User: The target is a response regulator from Eubacteriales, possibly just one domain of it.

Target sequence: MVRIVIYGEHAEETDGLEMMLRAILTEKQRWPVIHTYIGNLENYLHFVRGNPYLIMLVSARGEKGAQIVQRIRENNPAASLIWLSDEKNALEFWKLHANAFGLFPPEREQLEEVLTDCLSRTERRR

Starting minibinder, 68 residues: MKFKKIKVKNKTDDTEEVVDKARRSEGIELSENSFLYYVDYKGKRYIYLVEIKDEAINVTLLKIIDLN

Folding the sequences together gives this model.
Amino acid sequence: MVRIVIYGEHAEETDGLEMMLRAILTEKQRWPVIHTYIGNLENYLHFVRGNPYLIMLVSARGEKGAQIVQRIRENNPAASLIWLSDEKNALEFWKLHANAFGLFPPEREQLEEVLTDCLSRTERRR
Amino acid sequence: MKFKKIKVKNKTDDTEEVVDKARRSEGIELSENSFLYYVDYKGKRYIYLVEIKDEAINVTLLKIIDLN
């Protein structure tokens, strides 16, 4: 069973991401557990701490977004990390060991490709 | 905008481990969007060029030096 854990600052954004993920996964005949955290970074960090089998989907922009992802990676260095942000954070995705980086909002087809890669990687670890 | 992925050119058997070590170190900035990394691993020095582009981060192995 795959766990996808979404962090975002605003419900409107995270709801849209969750809907897109569920559409993609239903088409692939997958039914993962999706956990969504909105604005409460400390609860998110506690939930993800130390679990390498998660797929972390993080929507966070600007300098604050890079700080959020830095804290997430400090608490979980190994799990797959998909980071949706703005163009200025492209170097930070390399330094913070994110597995994929895109602009928010993502195109469905591109998110699907990235998610498929993360699922394959996570399944190989088990 | 598209998702950026890490694309590695001139892979070796040790590429995954060596590139991971490079990401954890500070690179030498060549320009705003390019960096040079030196990674010592198993008696060899790997030299990488990292280029930040619109659709990808390109990681190119430039040279391997034996450290005798």

Where does the binder sit?

Expert: It covers the target helix bearing Phe93 and Trp94, the strand around Phe101, and the helix bearing Gln110. Residues named here with numbers above 68 are the target's, and the rest are the binder's. All structures and binding outcomes are predicted, not measured.

User: Each step modifies the best design so far, the template. What does Lys4Met do?

Expert: Lys4, in the binder's opening loop, rests against Ala90 and Phe93 and shares a backbone hydrogen bond with Phe101. The substitution is a predicted gain and enters the template. Met4 keeps those contacts and adds packing against Lys88 and Phe101, probably because a flexible, uncharged chain suits this largely nonpolar patch. Elsewhere, Asp20 gains a salt bridge to Arg121.

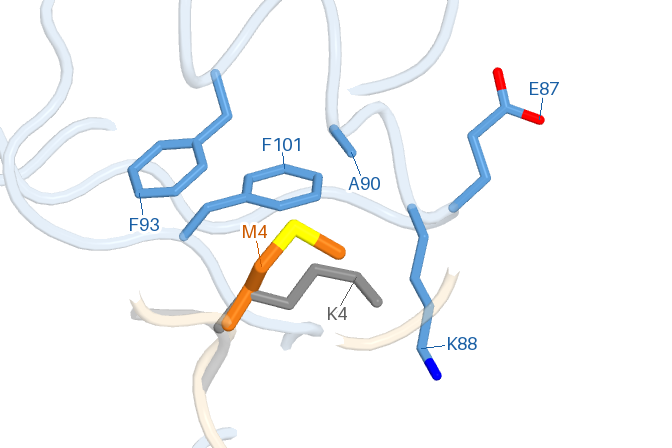
Lys4Met near target Lys88, Ala90, Phe93 and Phe101, with the old side chain gray, the new one orange and target residues blue. Throughout, dashed lines are the polar contacts of just the one model drawn; the discussion ignores those that don't recur across predictions.

User: And Asp20Glu?

Expert: Asp20 makes that salt bridge from the binder's helix. The variant ranks about the same, so the template stays. Glu20 only grazes His97, which suggests the bridge is dispensable here.

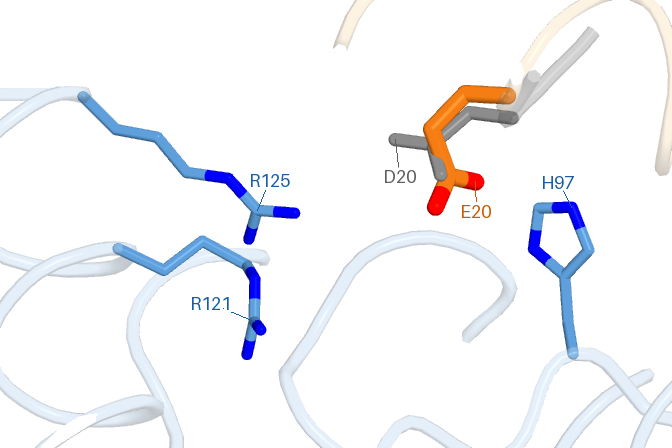
Asp20Glu beside target His97, Arg121 and Arg125.

User: What about Met4Gln + Asp20Asn?

Expert: Met4 lies on the Phe93 patch, and Asp20 pairs with Arg121. This design ranks far lower and has no reliable docked arrangement. A polar amide may suit the patch poorly, but the two effects cannot be separated.

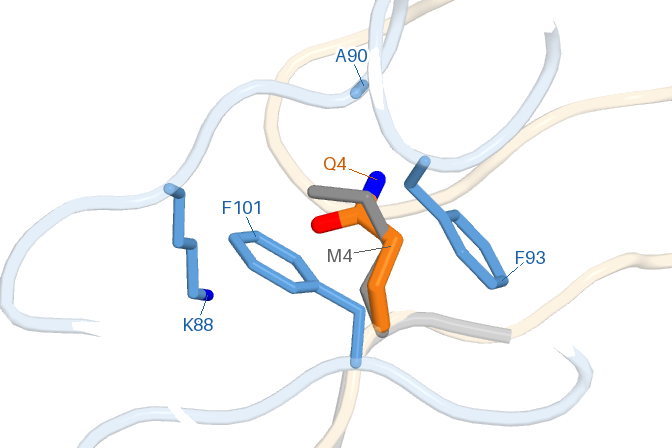
Met4Gln beside target Lys88, Ala90, Phe93 and Phe101.

User: Met4Arg + Asp20Glu?

Expert: The same patch and salt bridge are involved. The predicted loss is large, and the binder's placement becomes uncertain. Since Asp20Glu alone is neutral, the bulky, charged Arg4 is the likelier cause.

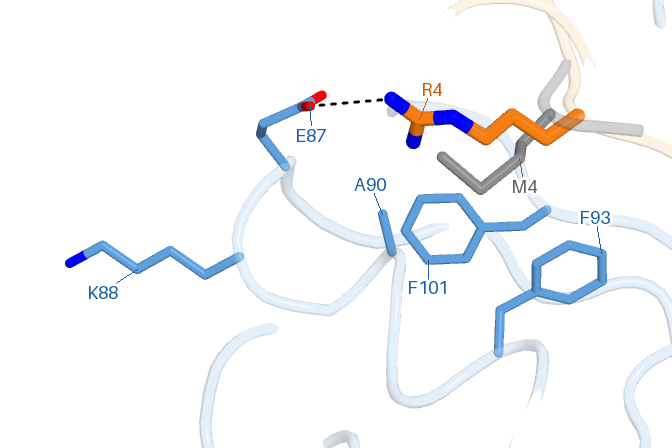
Met4Arg near target Glu87, Lys88, Phe93 and Phe101.

User: How does Lys2Arg + Lys53Tyr fare?

Expert: Both sit in loops: Lys2's backbone hydrogen-bonds to Gln110, and Lys53 brushes Ala90. The result is expected to be a stronger binder and becomes the template. Arg2 keeps its bond, adds hydrogen bonds to the backbones of Leu103 and Pro105, and lies against Leu103 and Glu107. Tyr53 still only brushes Ala90, so the contacts point toward arginine, though this step does not isolate it.

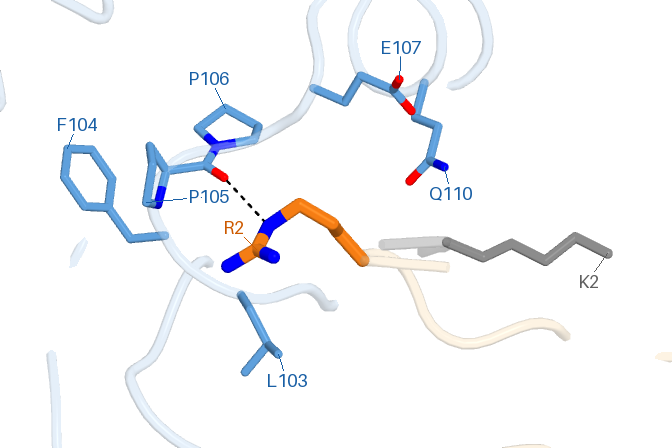
Lys2Arg near target Leu103, Pro105, Glu107 and Gln110.

User: Arg2Thr + Met4Phe?

Expert: Arg2 holds the stretch from Leu103 to Gln110, while Met4 covers the Phe93 patch. Together the substitutions bring a large predicted loss. Thr2 bonds to Leu103 and Gln110 but loses the Pro105 bond and arginine's packing. Phe4 keeps methionine's partners. Either threonine's short reach or the rigid ring could be responsible.

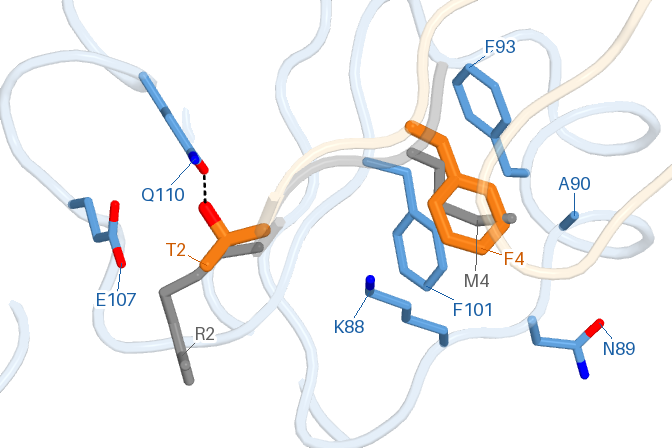
Arg2Thr + Met4Phe near target Phe93, Phe101, Glu107 and Gln110.

User: What happens with Lys5His + Arg23Leu?

Expert: Lys5, on the first strand, hardly reaches Glu113. From the helix, Arg23 hydrogen-bonds to the backbones of Phe93, Trp94 and Ala98 and leans on Trp94 and His97. The pair ranks far lower, with no dependable pose. Leucine's side chain cannot donate those bonds, a plausible cause, though His5 may contribute.

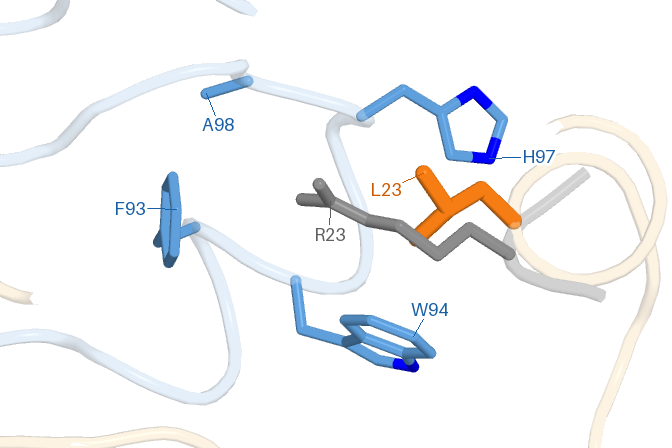
Arg23Leu beside target Phe93, Trp94, His97 and Ala98.

User: Phe3Asn + Ile57Val?

Expert: Phe3 reaches from the opening loop into a pocket whose lining includes Leu84, Phe101, Pro106, Leu111 and Val114. Ile57, on the fifth strand, touches Ala90, Phe93 and Trp94. This is expected to be a much weaker binder, and it cannot be placed with confidence. Both substitutions remove nonpolar surface, so both may matter.

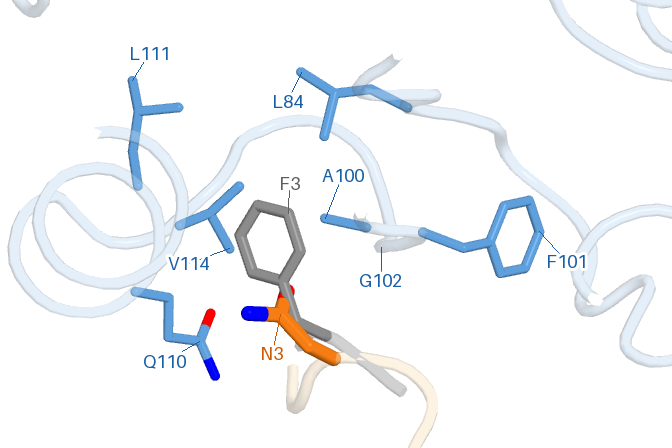
Phe3Asn among target Leu84, Phe101, Leu111 and Val114.

User: And Val18Ala?

Expert: Val18 is on the helix, with no lasting target contact. The ranking is essentially unchanged, and the template keeps valine. Ala18 makes no steady contact either, which probably explains the tolerance.

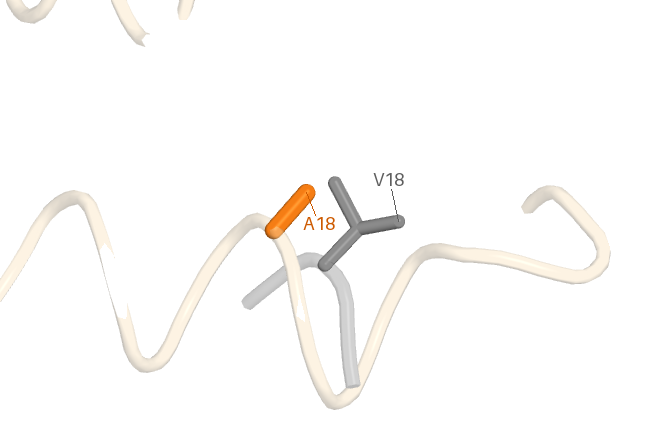
Val18Ala, with no target residue close enough to draw.

User: Ile6Gln + Ile57Thr?

Expert: Both strand isoleucines press on Phe93 and Trp94, and Ile57 also meets Ala90. A large predicted loss follows, leaving no trustworthy pose. Polar side chains probably cover these aromatic rings poorly, though neither substitution is tested alone.

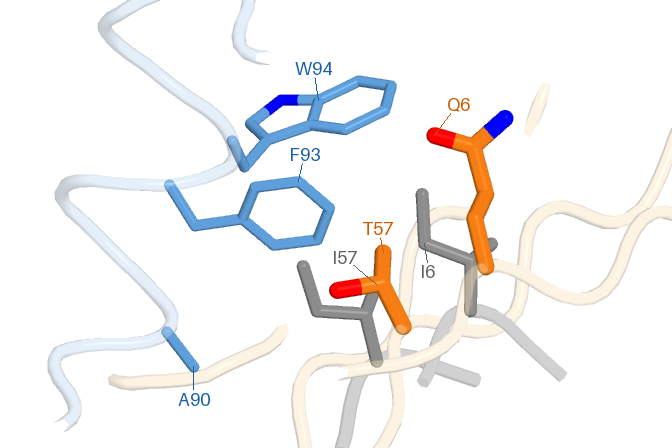
Ile6Gln + Ile57Thr beside target Ala90, Phe93 and Trp94.

User: What does Arg2Met do?

Expert: Arg2 engages Leu103, Pro105, Glu107 and Gln110. The variant ranks lower. Met2 merely rests against Gln110, suggesting that a long chain is not enough without arginine's charged, hydrogen-bonding tip.

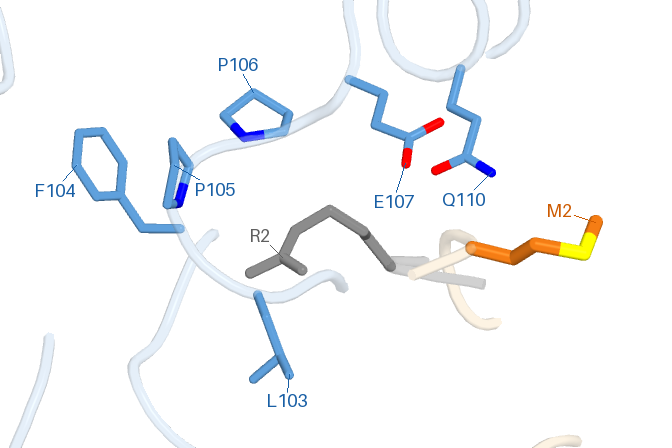
Arg2Met near target Leu103, Pro105, Glu107 and Gln110.

User: Phe3Leu?

Expert: Phe3 occupies the pocket between Leu84 and Val114. The predicted loss is large. Leu3 retains Gly102, Pro106, Gln110 and Leu111 but misses Leu84, Ala100, Phe101 and Val114, so it seems too small to fill the space.

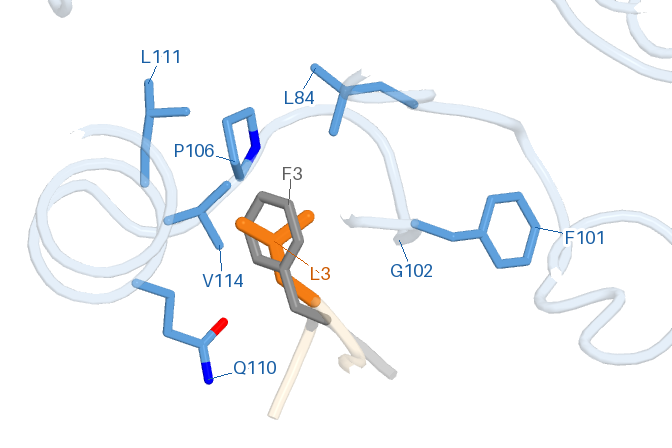
Phe3Leu among target Leu84, Phe101, Pro106 and Val114.

User: And Phe3Ile?

Expert: This replaces the same ring in the same pocket, and it ranks far lower than the template. Ile3 does reach Leu84, yet loses Ala100, Phe101 and Val114. The pocket apparently needs the ring's size and shape as well as its hydrophobicity.

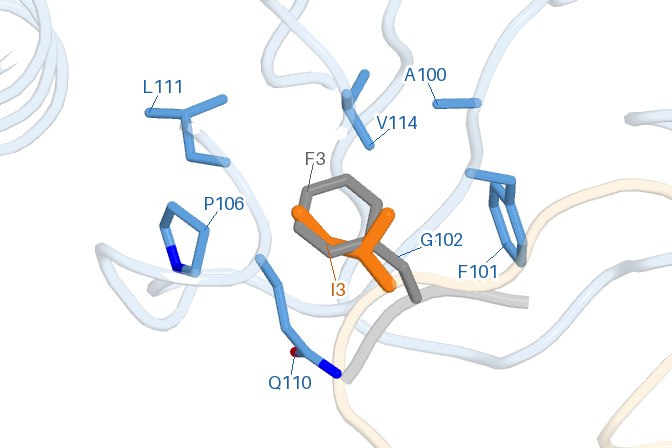
Phe3Ile among target Ala100, Phe101, Leu111 and Val114.

User: How about Asp13Pro + Arg24Ala?

Expert: Asp13 is in a loop with no steady target contact. Arg24, on the helix, touches His97 and bonds to Pro77's backbone, but lies near the similarly charged Arg73. This step is a predicted gain, and both substitutions join the template. Neither new residue holds a target contact. Ala24 may relieve repulsion and Pro13 may stiffen its loop, but their shares are unknown.

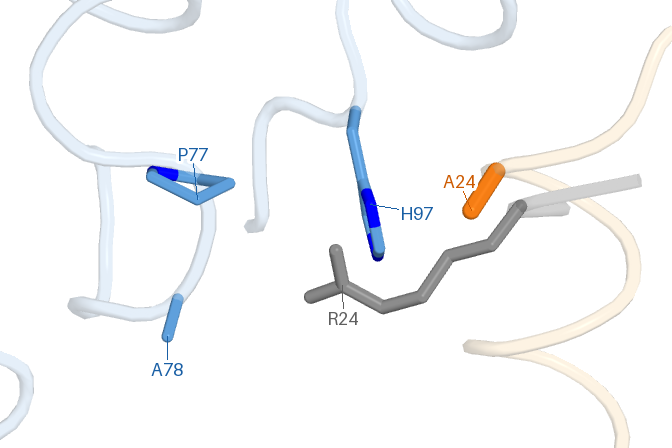
Arg24Ala near target Pro77, Ala78 and His97.

User: Ile6Leu + Asp20Leu?

Expert: Ile6 lies against Phe93 and Trp94. In this template, Asp20 hydrogen-bonds to His97 and forms salt bridges with Arg121 and Arg125. The variant is expected to be a much weaker binder. Leu6 keeps both aromatic partners, whereas Leu20 only skims His97 and Arg125. Losing the acid may be the cause, although the altered branching at position 6 could also count.

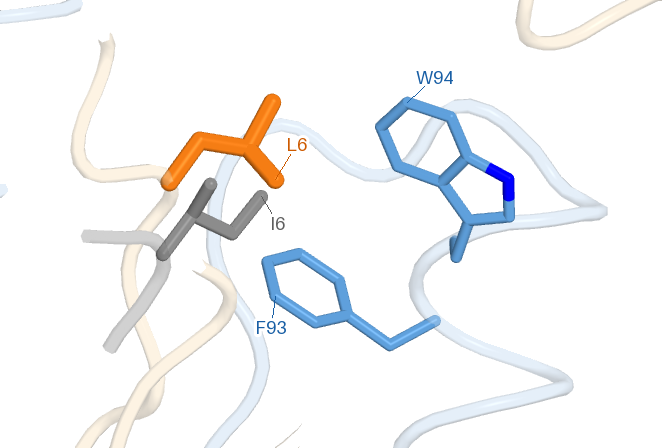
Ile6Leu beside target Phe93 and Trp94.

User: Arg2Lys + Met4Tyr?

Expert: Arg2 runs along Leu103, Pro105, Pro106, Glu107 and Gln110, and Met4's patch now includes Asn89. The design ranks far lower. Lys2 keeps the hydrogen bonds but no longer packs against Leu103 or Pro106, while Tyr4 keeps most partners and bonds to Asn89's backbone. These modest changes do not explain so large a drop.

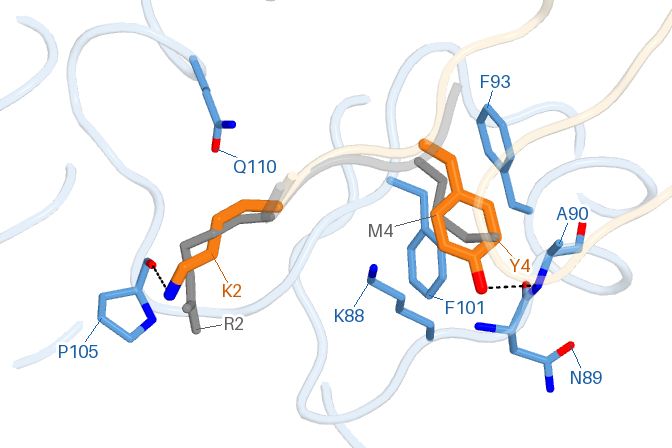
Arg2Lys + Met4Tyr near target Asn89, Phe93, Pro105 and Gln110.

User: And Glu26Asp?

Expert: Glu26, in a loop, makes glancing contact with Lys95. No real change is predicted, so the template stands. The shorter Asp26 has no steady partner, suggesting that the contact matters little.

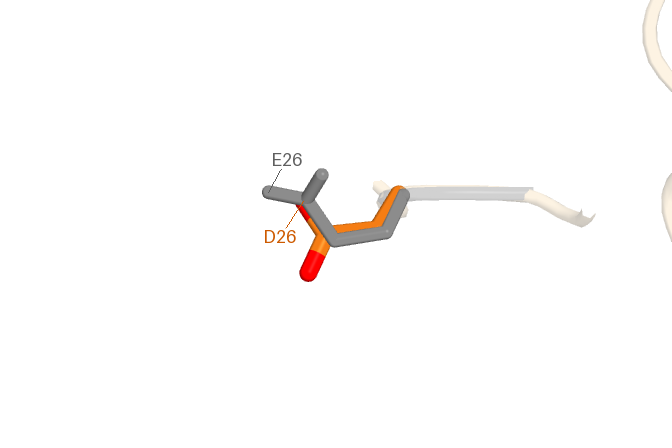
Glu26Asp, with no target residue near enough to show.

User: Which design is best overall?

Expert: The one carrying Lys2Arg + Lys4Met + Asp13Pro + Arg24Ala + Lys53Tyr. It is expected to be a much stronger binder than the start, and its interface is predicted with confidence.

Final sequence: MRFMKIKVKNKTPDTEEVVDKARASEGIELSENSFLYYVDYKGKRYIYLVEIYDEAINVTLLKIIDLN

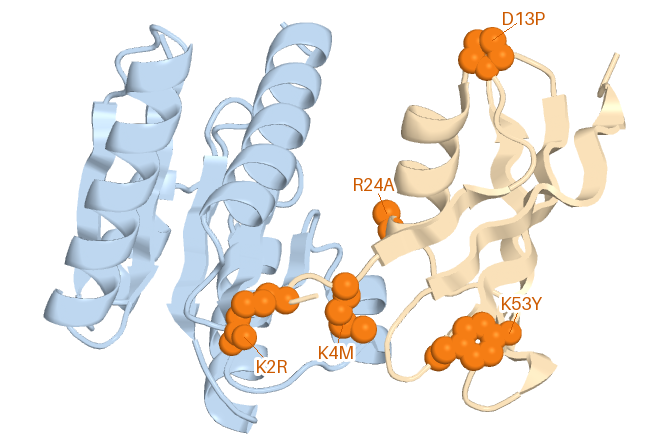
The final complex, with the target pale blue, the binder pale orange and side chains that differ from the start as orange spheres.

User: What does this target want from a binder?

Expert: The predictions favor an opening loop that pairs its backbone with target Phe101 and Leu103. There, Arg2 supplies hydrogen bonds, Phe3 fills the pocket with an aromatic ring, and Met4 lays a flexible nonpolar chain on Phe93.

They also favor nonpolar cover for target Trp94, including Ile6 and Ile57, with Arg23 bonding to the nearby target backbone and an acid at position 20 facing Arg121 and Arg125. A small, neutral residue at 24 appears to suit the approach to Arg73. These preferences rest mostly on paired substitutions and are less certain.

The predictions argue against smaller side chains at position 3 and methionine at 2. More tentatively, they disfavor polar, charged or aromatic residues at 4, polar ones at 6 and 57, and leucine at 20 or 23.